Nanobody variants against an HTH cro/C1-type domain-containing protein

Target sequence: MAEKFSHYDSADYLETEEDIRLYLEACQDEGGDDPAFIVHTLGVVARARNMSQLARDSGLTRAGLYKALSPEGNPSFATVQKVAKGLGLKLTIQPISQ

Starting nanobody, numbered sequentially along the chain: QVQLVESGGGLVQAGGSLRLSCAASGSISRADAAGWYRQAPGKQRELVAAIFLGGKTEYADSVKGRFTISRDNAKNTVYLQMNSLKPGDTAVYYCNLIYEKFGSIDEYWGQGTQVTVSS

Predicted complex (target, then binder):
């Protein structure tokens, strides 16, 4: 296990649906108001599932999907919705707690 | 940009316990992984324990059931509770943080703390 993190990918540790749920919950808590962080977390979940299948299910080319999920991608909300749906995720709007 | 400082090492008799702390100079809340590694003289550095964003943990087989990793985001600190220590646990222990970026990672290491377990 020497130098395990020289090729670190968070997706390698998301093995179950419970892992993914807890990951997304923590990400929302720690950075849900930051668009770049949200895009990052969707990228992690996409890699944990299947990027080729996600591209097909989202109606994007693989190159387009990869670019959209990069930190520099700045995807439209419509693109984020397509990706989320392709990952089996539901985007919801919740009131901010007071 | 993040500096890590380990503490809590020392000399302890076999069967004893130590708690290592790793204090970060900035927020750890978005770190994708935090971990403890160890290196004995002449050996490769090996993972001891890791905790990931979302709370999942991973342990080396040799420490499973004896060591517990945890993180306190409010204090920007990562801990390793080491129980039932064995002479084979003697090593320099390093903490590490990983921030994943698209196409790369940012990796931060502390300078290490010596743990010596006498028989």
């Amino acid at each position: 296990m020497a130098e395990k993190f020289s090729h670190y990918d968070s997706a390698d540790y998301l093995e179950t649906e419970e892992d993914i749920r807890l990951y997304l919950e923590a990400c929302q808590d720690e950075g849900g108001d930051d668009p770049a962080f949200i895009v990052h977390t969707l990228g992690v979940v996409a890699r944990a599932r299947n990027m080729s299948q996600l591209a097909r299910d989202s109606g994007l080319t693989r190159a387009g999907l990869y670019k959209a999920l990069s930190p520099e991608g700045n995807p439209s909300f419509a693109t984020v919705q397509k990706v989320a749906k392709g990952l089996g995720l539901k985007l919801t709007i919740q009131p901010i707690s007071q | 940009q993040v500096q890590l400082v380990e503490s809590g090492g020392g000399l302890v008799q076999a069967g004893g316990s130590l708690r290592l702390s790793c204090a970060a100079s900035g927020s750890i809340s978005r770190a994708d992984a935090a971990g403890w590694y160890r290196q004995a003289p002449g050996k490769q550095r090996e993972l001891v324990a890791a905790i990931f964003l979302g709370g999942k943990t991973e342990y080396a087989d040799s420490v499973k059931g004896r060591f517990t990793i945890s993180r306190d985001n409010a204090k920007n600190t990562v801990y390793l509770q080491m129980n039932s220590l064995k002479p084979g646990d003697t090593a320099v222990y390093y903490c590490n943080l990983i921030y994943e970026k698209f196409g790369s990672i940012d990796e931060y290491w502390g300078q290490g703390t010596q743990v010596t377990v006498s028989s």

Every structure and every gain, loss or tie described here was computed, not measured.

The first variant was Asp32→Glu/Phe52→Asn/Phe102→Trp. In the nanobody, Asp32 (CDR1) had hydrogen-bonded to target Tyr8 and His40, Phe52 (CDR2) had rested on target Tyr8 and Tyr13, and Phe102 (CDR3) on target Tyr66, Ser70 and Pro71. Predicted affinity rose, and this became the running best. Glu32 hydrogen-bonded to target Ser10, Tyr23 and His40, Asn52 kept the Tyr13 contact, and Trp102 lay against Pro71. Aromatic rings often stack well on proline, but the gain could not be assigned to any one swap.

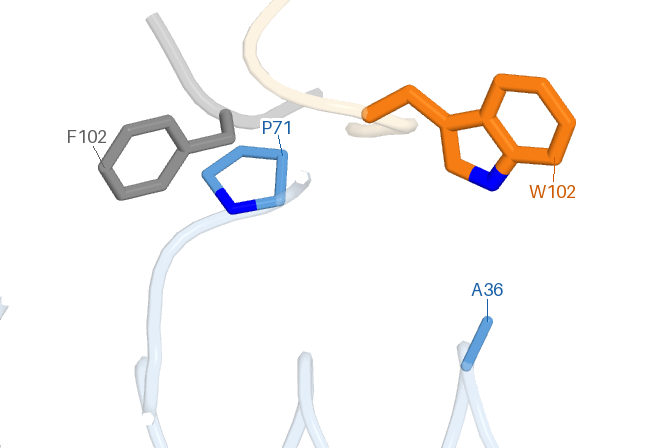
Phe102→Trp near target Ala36 and Pro71, with the old binder laid onto the new pose, the old side chain gray, the new one orange and target residues blue. Throughout, dashed lines are the polar contacts of just the one model drawn; the text counts only contacts that most of the models share.

Ser29→Asp changed a CDR1 residue that leaned on target Glu30. The calculation disfavored it. Asp29 kept the contact but put a negative charge beside the glutamate, so repulsion was the likely cost.

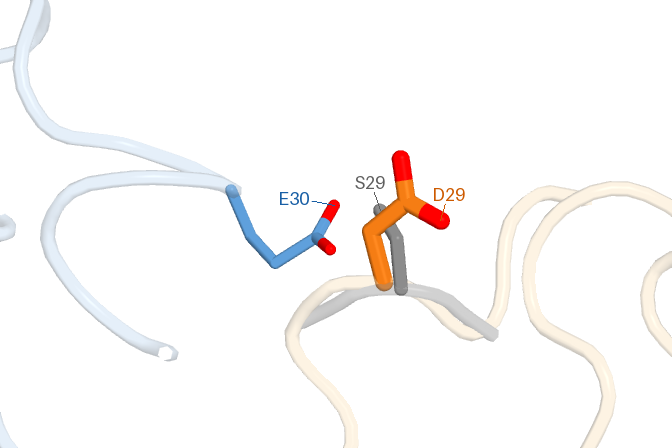
Ser29→Asp beside target Glu30.

Arg30→Trp/Glu32→Phe/Glu58→Val replaced three charged nanobody residues. Arg30 (CDR1) had formed a salt bridge with target Asp34 and lain on Phe37, Glu32 had bonded to target Ser10, Tyr23 and His40, and Glu58 (CDR2) had touched target Tyr13. This variant was expected to be a far weaker binder, and no reliable complex emerged. Giving up the salt bridge and the polar bonds together may explain that, though the swaps were not separated.

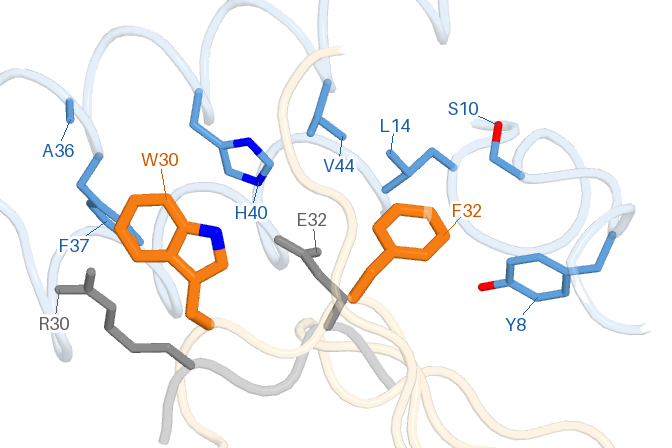
Glu32→Phe and Arg30→Trp among target Tyr8, Ser10, Phe37 and His40.

Gly54→Ser added a small side chain in CDR2, where the glycine only grazed target Leu22, Tyr23 and Ala26. Predicted affinity was about the same, and the swap was not kept. Ser54 settled against Leu22 and Tyr23 while nanobody Leu53 lost touch with Tyr23, so one contact may simply have replaced another.

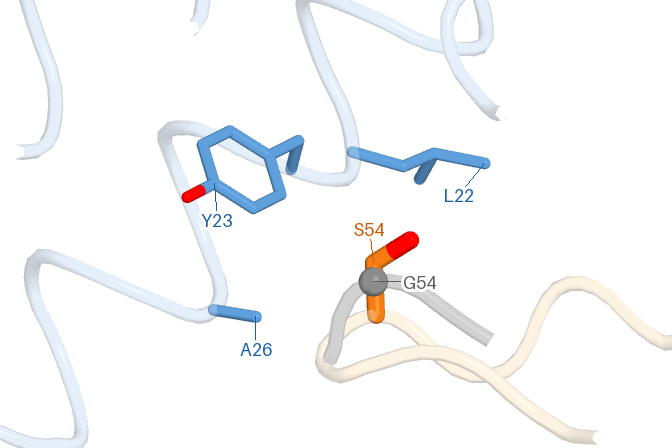
Gly54→Ser facing target Leu22, Tyr23 and Ala26.

Leu53→Ser shortened the neighboring CDR2 residue, which sat on a target helix at Tyr23, Ala26 and Cys27. The modelled interface deteriorated sharply, leaving no trustworthy pose. A small polar serine probably could not cover this hydrophobic patch as leucine had.

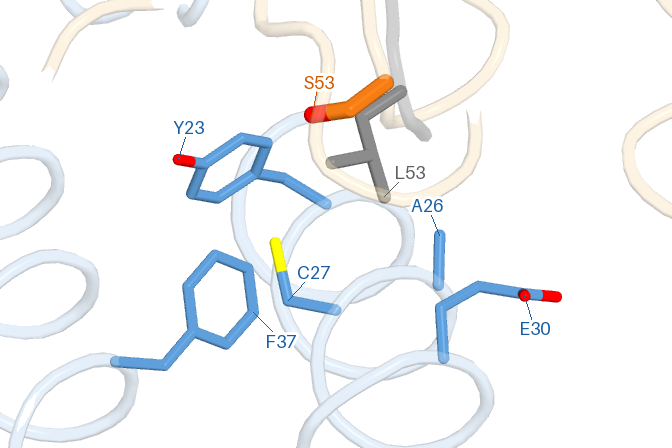
Leu53→Ser near target Tyr23, Ala26 and Cys27.

Next came Arg30→Gly/Glu32→Asp/Glu107→Asp. Arg30 had engaged target Asp34 and Phe37, Glu32 had reached target Ser10, Tyr23 and His40, and Glu107 (CDR3) had rested on target Phe5. The set was predicted to diminish binding greatly, and its placement on the target was uncertain. Removing the arginine side chain was the most drastic chemical change and a plausible cause, but it was not tested alone.

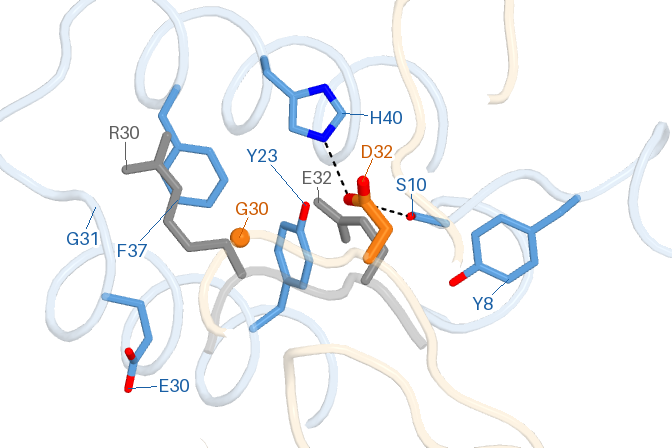
Glu32→Asp and Arg30→Gly near target Ser10, Tyr23, Phe37 and His40.

Arg30→His/Leu53→Phe/Gly54→Tyr introduced rings into CDR1 and CDR2. Arg30 had paired with target Asp34, Leu53 had covered target Tyr23, Ala26 and Cys27, and Gly54 had skimmed the same helix. Predicted affinity fell steeply, with no dependable pose. Histidine is shorter than arginine and mostly uncharged, and the adjacent aromatics may have crowded the helix; either could have contributed.

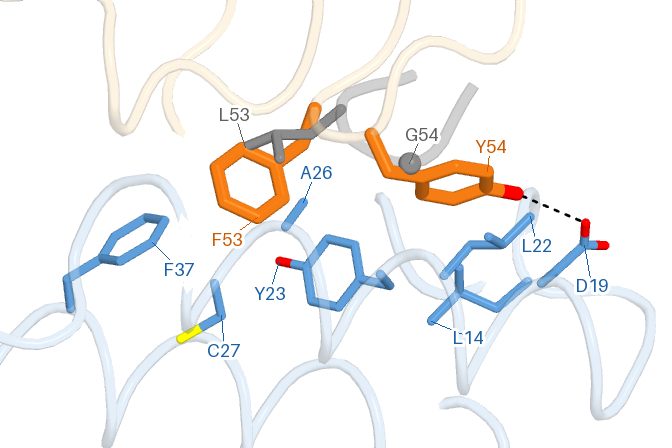
Leu53→Phe and Gly54→Tyr along target Leu22, Tyr23, Ala26 and Cys27.

Arg30→Pro was a single swap of the nanobody residue spanning target Asp34 and Phe37. It was heavily disfavored by the calculation, which found no convincing complex. Proline cannot form the salt bridge, and its rigid backbone may also have distorted CDR1.

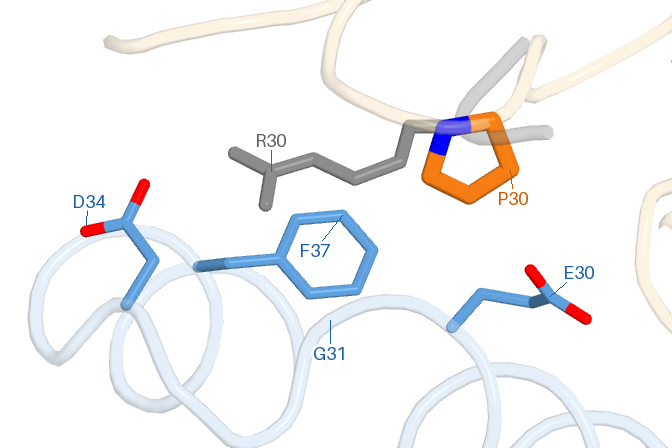
Arg30→Pro near target Glu30, Gly31, Asp34 and Phe37.

Arg30→Ile/Leu53→Ser altered both the partner of target Asp34 and Phe37 and the residue covering target Tyr23, Ala26 and Cys27. A much weaker binder was predicted, again without a reliable pose. Since Leu53→Ser had done as much alone, this said little about isoleucine at position 30.

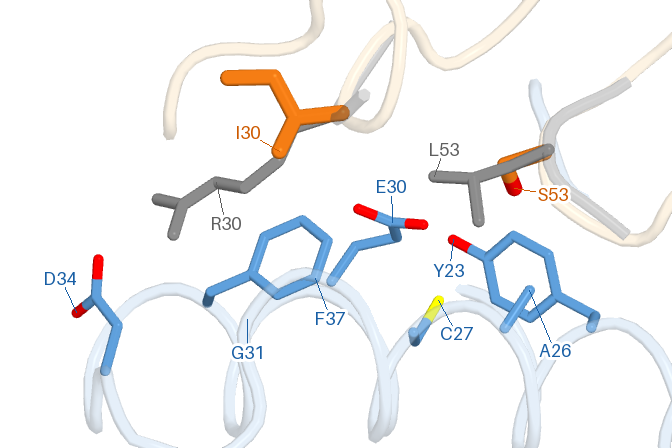
Leu53→Ser and Arg30→Ile, laid onto the earlier design's pose, near target Tyr23, Cys27, Asp34 and Phe37.

Glu32→Asp, now by itself, restored the starting residue where the glutamate had hydrogen-bonded to target Ser10, Tyr23 and His40. The modelled interface improved, making this the running best, with Asn52 and Trp102 retained. Asp32 kept only the Tyr23 bond. Elsewhere, nanobody Glu100 gained contact with target Val44, Glu107 bonded to the backbone of target Ser6, and framework Tyr37 moved from target Phe5 to Ser6, although Leu53 and Lys56 each lost some contact. The shorter acid may have let the nanobody seat differently. The result also suggested that Glu32 had not driven the first variant's gain.

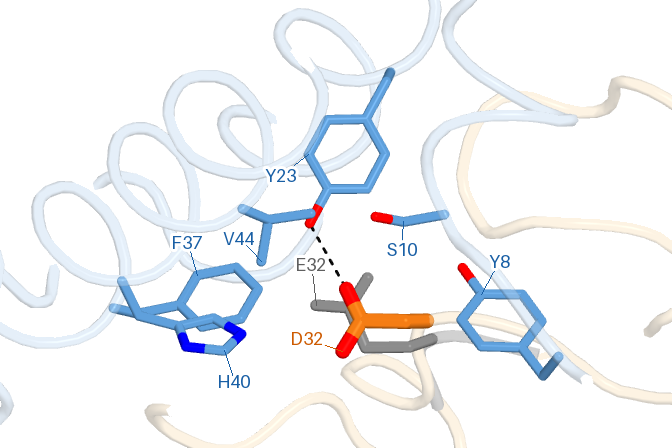
Glu32→Asp among target Tyr8, Ser10, Tyr23 and His40.

In Ser29→Tyr/Lys101→Leu/Ile105→Tyr, the old serine had touched target Glu30, while in CDR3 Lys101 had brushed target Arg47 and Ile105 had lain against target Lys4 and Tyr8. Predicted affinity dropped a long way, and the complex could not be modelled with confidence. The tyrosines may have been too bulky, but no contacts were available to identify the cause.

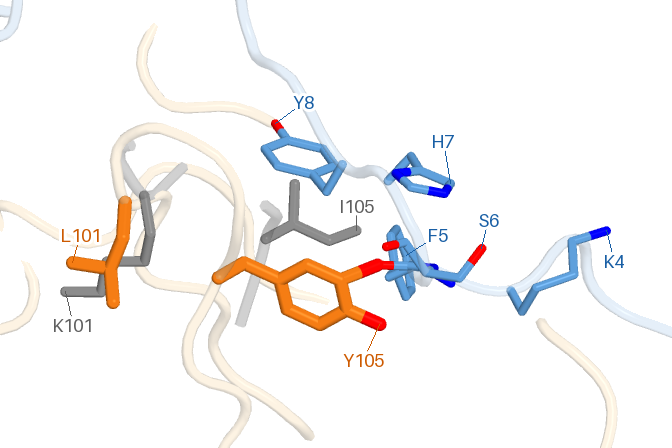
Ile105→Tyr and Lys101→Leu, with target Lys4 through Tyr8.

Ala33→Thr enlarged a CDR1 residue resting on target Tyr8. The swap was predicted to diminish binding. Thr33 added a hydrogen bond to Tyr8, but nanobody Asp32 lost its bond to target Tyr23, Tyr37 left target Ser6, and Glu100 left target Val44 and came near the like charge of target Asp9. The branched side chain apparently shifted the fit, costing more than its new bond returned.

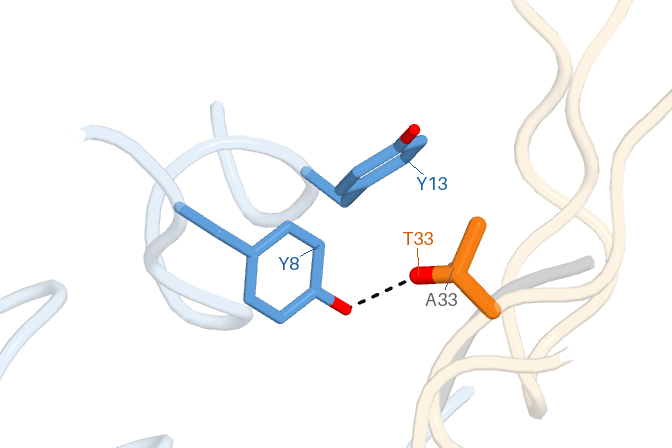
Ala33→Thr beside target Tyr8 and Tyr13.

Gly54→Val returned to the nanobody glycine that lightly met target Leu22, Tyr23 and Ala26. The calculation strongly disfavored it and gave no credible pose. As serine had been tolerated, the position probably had room for a small side chain but not a branched one, or needed a backbone shape that valine resists.

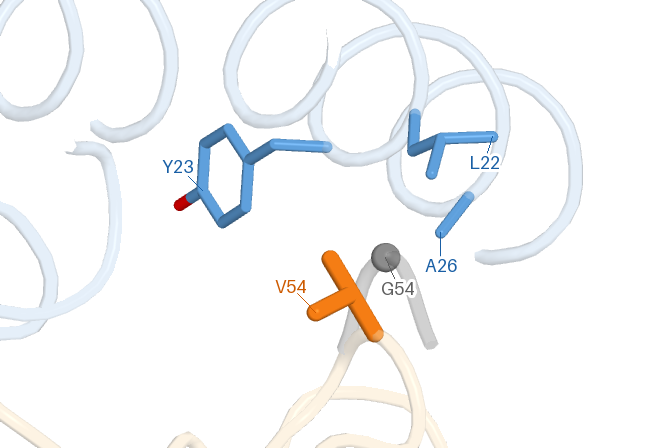
Gly54→Val facing target Leu22, Tyr23 and Ala26.

Glu58→Lys/Ile105→Leu combined a charge reversal at the CDR2 residue touching target Tyr13 with a conservative swap at the CDR3 residue touching target Lys4 and Tyr8. This variant was expected to be a stronger binder and became the running best. Lys58 formed a salt bridge with target Glu15, hydrogen-bonded to the backbone of Asp12 and lay along Asp12 and Tyr13, while Leu105 kept only Tyr8. A positive charge facing this acidic stretch was the likelier explanation, although neither swap was tried alone.

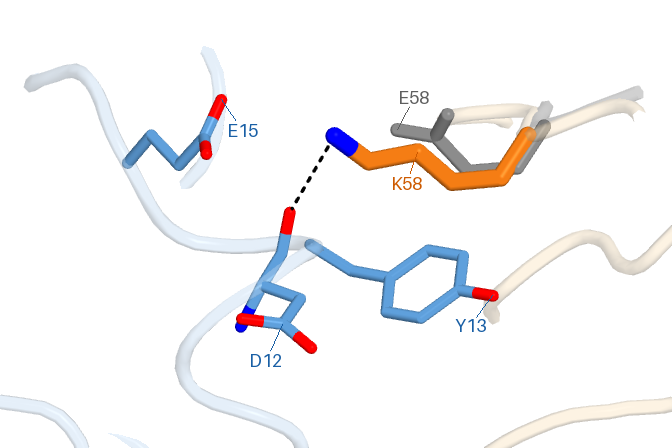
Glu58→Lys near target Asp12, Tyr13 and Glu15.

Arg30→Phe put an aromatic ring in place of the arginine that bridged to target Asp34 and lay on Phe37. Predicted affinity fell. Phe30 rested on target Gly31 and Phe37, and nanobody Ser29 gained a hydrogen bond to target Glu30, but the salt bridge was gone. Hydrophobic contact seemed to replace only part of what arginine supplied.

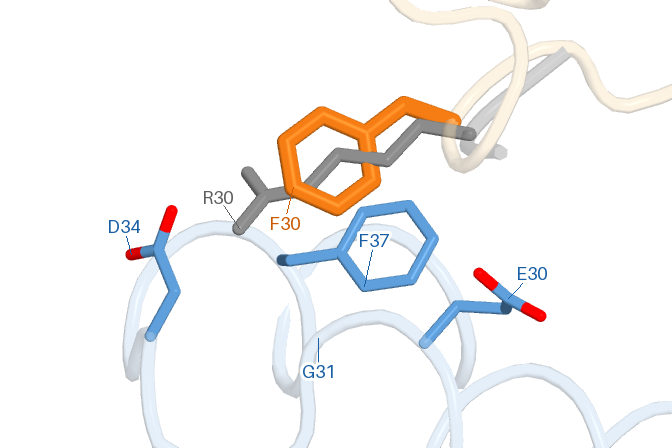
Arg30→Phe near target Gly31, Asp34 and Phe37.

Asn52→Phe put the starting residue back in CDR2, where the asparagine had touched only target Tyr13. The modelled interface deteriorated. Phe52 spread across target Tyr8, Ser10, Tyr13, Leu14 and Tyr23, and nanobody Asp32 switched its hydrogen bond from Tyr23 to His40. Nanobody Glu100 also lost its bond to target Ser10, and Ser29 left target Glu30. Despite its broader contact, the ring probably disturbed the surrounding polar interactions.

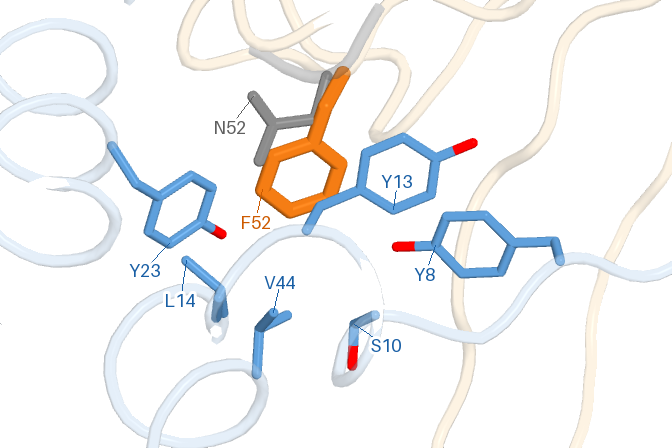
Asn52→Phe among target Tyr8, Ser10, Tyr13, Leu14 and Tyr23.

The best design overall carried Phe52→Asn/Glu58→Lys/Phe102→Trp/Ile105→Leu. It was predicted to be a far stronger binder than the starting nanobody, with moderate confidence in the modelled interface.

Its sequence: QVQLVESGGGLVQAGGSLRLSCAASGSISRADAAGWYRQAPGKQRELVAAINLGGKTKYADSVKGRFTISRDNAKNTVYLQMNSLKPGDTAVYYCNLIYEKWGSLDEYWGQGTQVTVSS

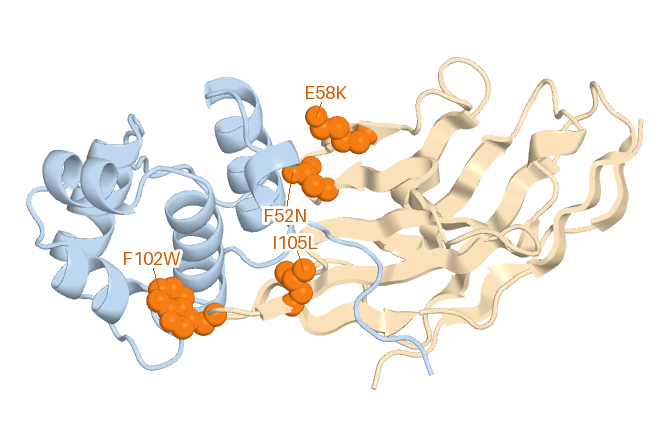
The whole final complex, with the target pale blue, the binder pale orange and the side chains that differ from the start as orange spheres.

Overall, the predictions favored a binder that met this target's acidic residues with positive charge: Arg30 against target Asp34 and Phe37, Lys56 against Glu15 and Asp19, and Lys58 against Asp12 and Glu15. They also favored hydrophobic Leu53 on target Tyr23 and Cys27, small Ala33 on Tyr8, and compact polar residues at 32 and 52, with Asp32 bonding to target Tyr23 and Asn52 touching Tyr13. In CDR3, the best model had Glu100 paired with target Arg47 and Ser10, Trp102 spread over Arg47, Tyr66 and Leu69 through Pro71, and Ile98 and Leu105 on Tyr8, though none of these was tested singly.

The calculations argued against an acid at nanobody position 29 beside target Glu30, replacing Arg30, a small polar residue at 53, and extra bulk at 32, 33 or 52. At position 54 they accepted glycine or serine but not valine. Added contacts did not help the predicted binding when they came at the expense of the neighboring fit.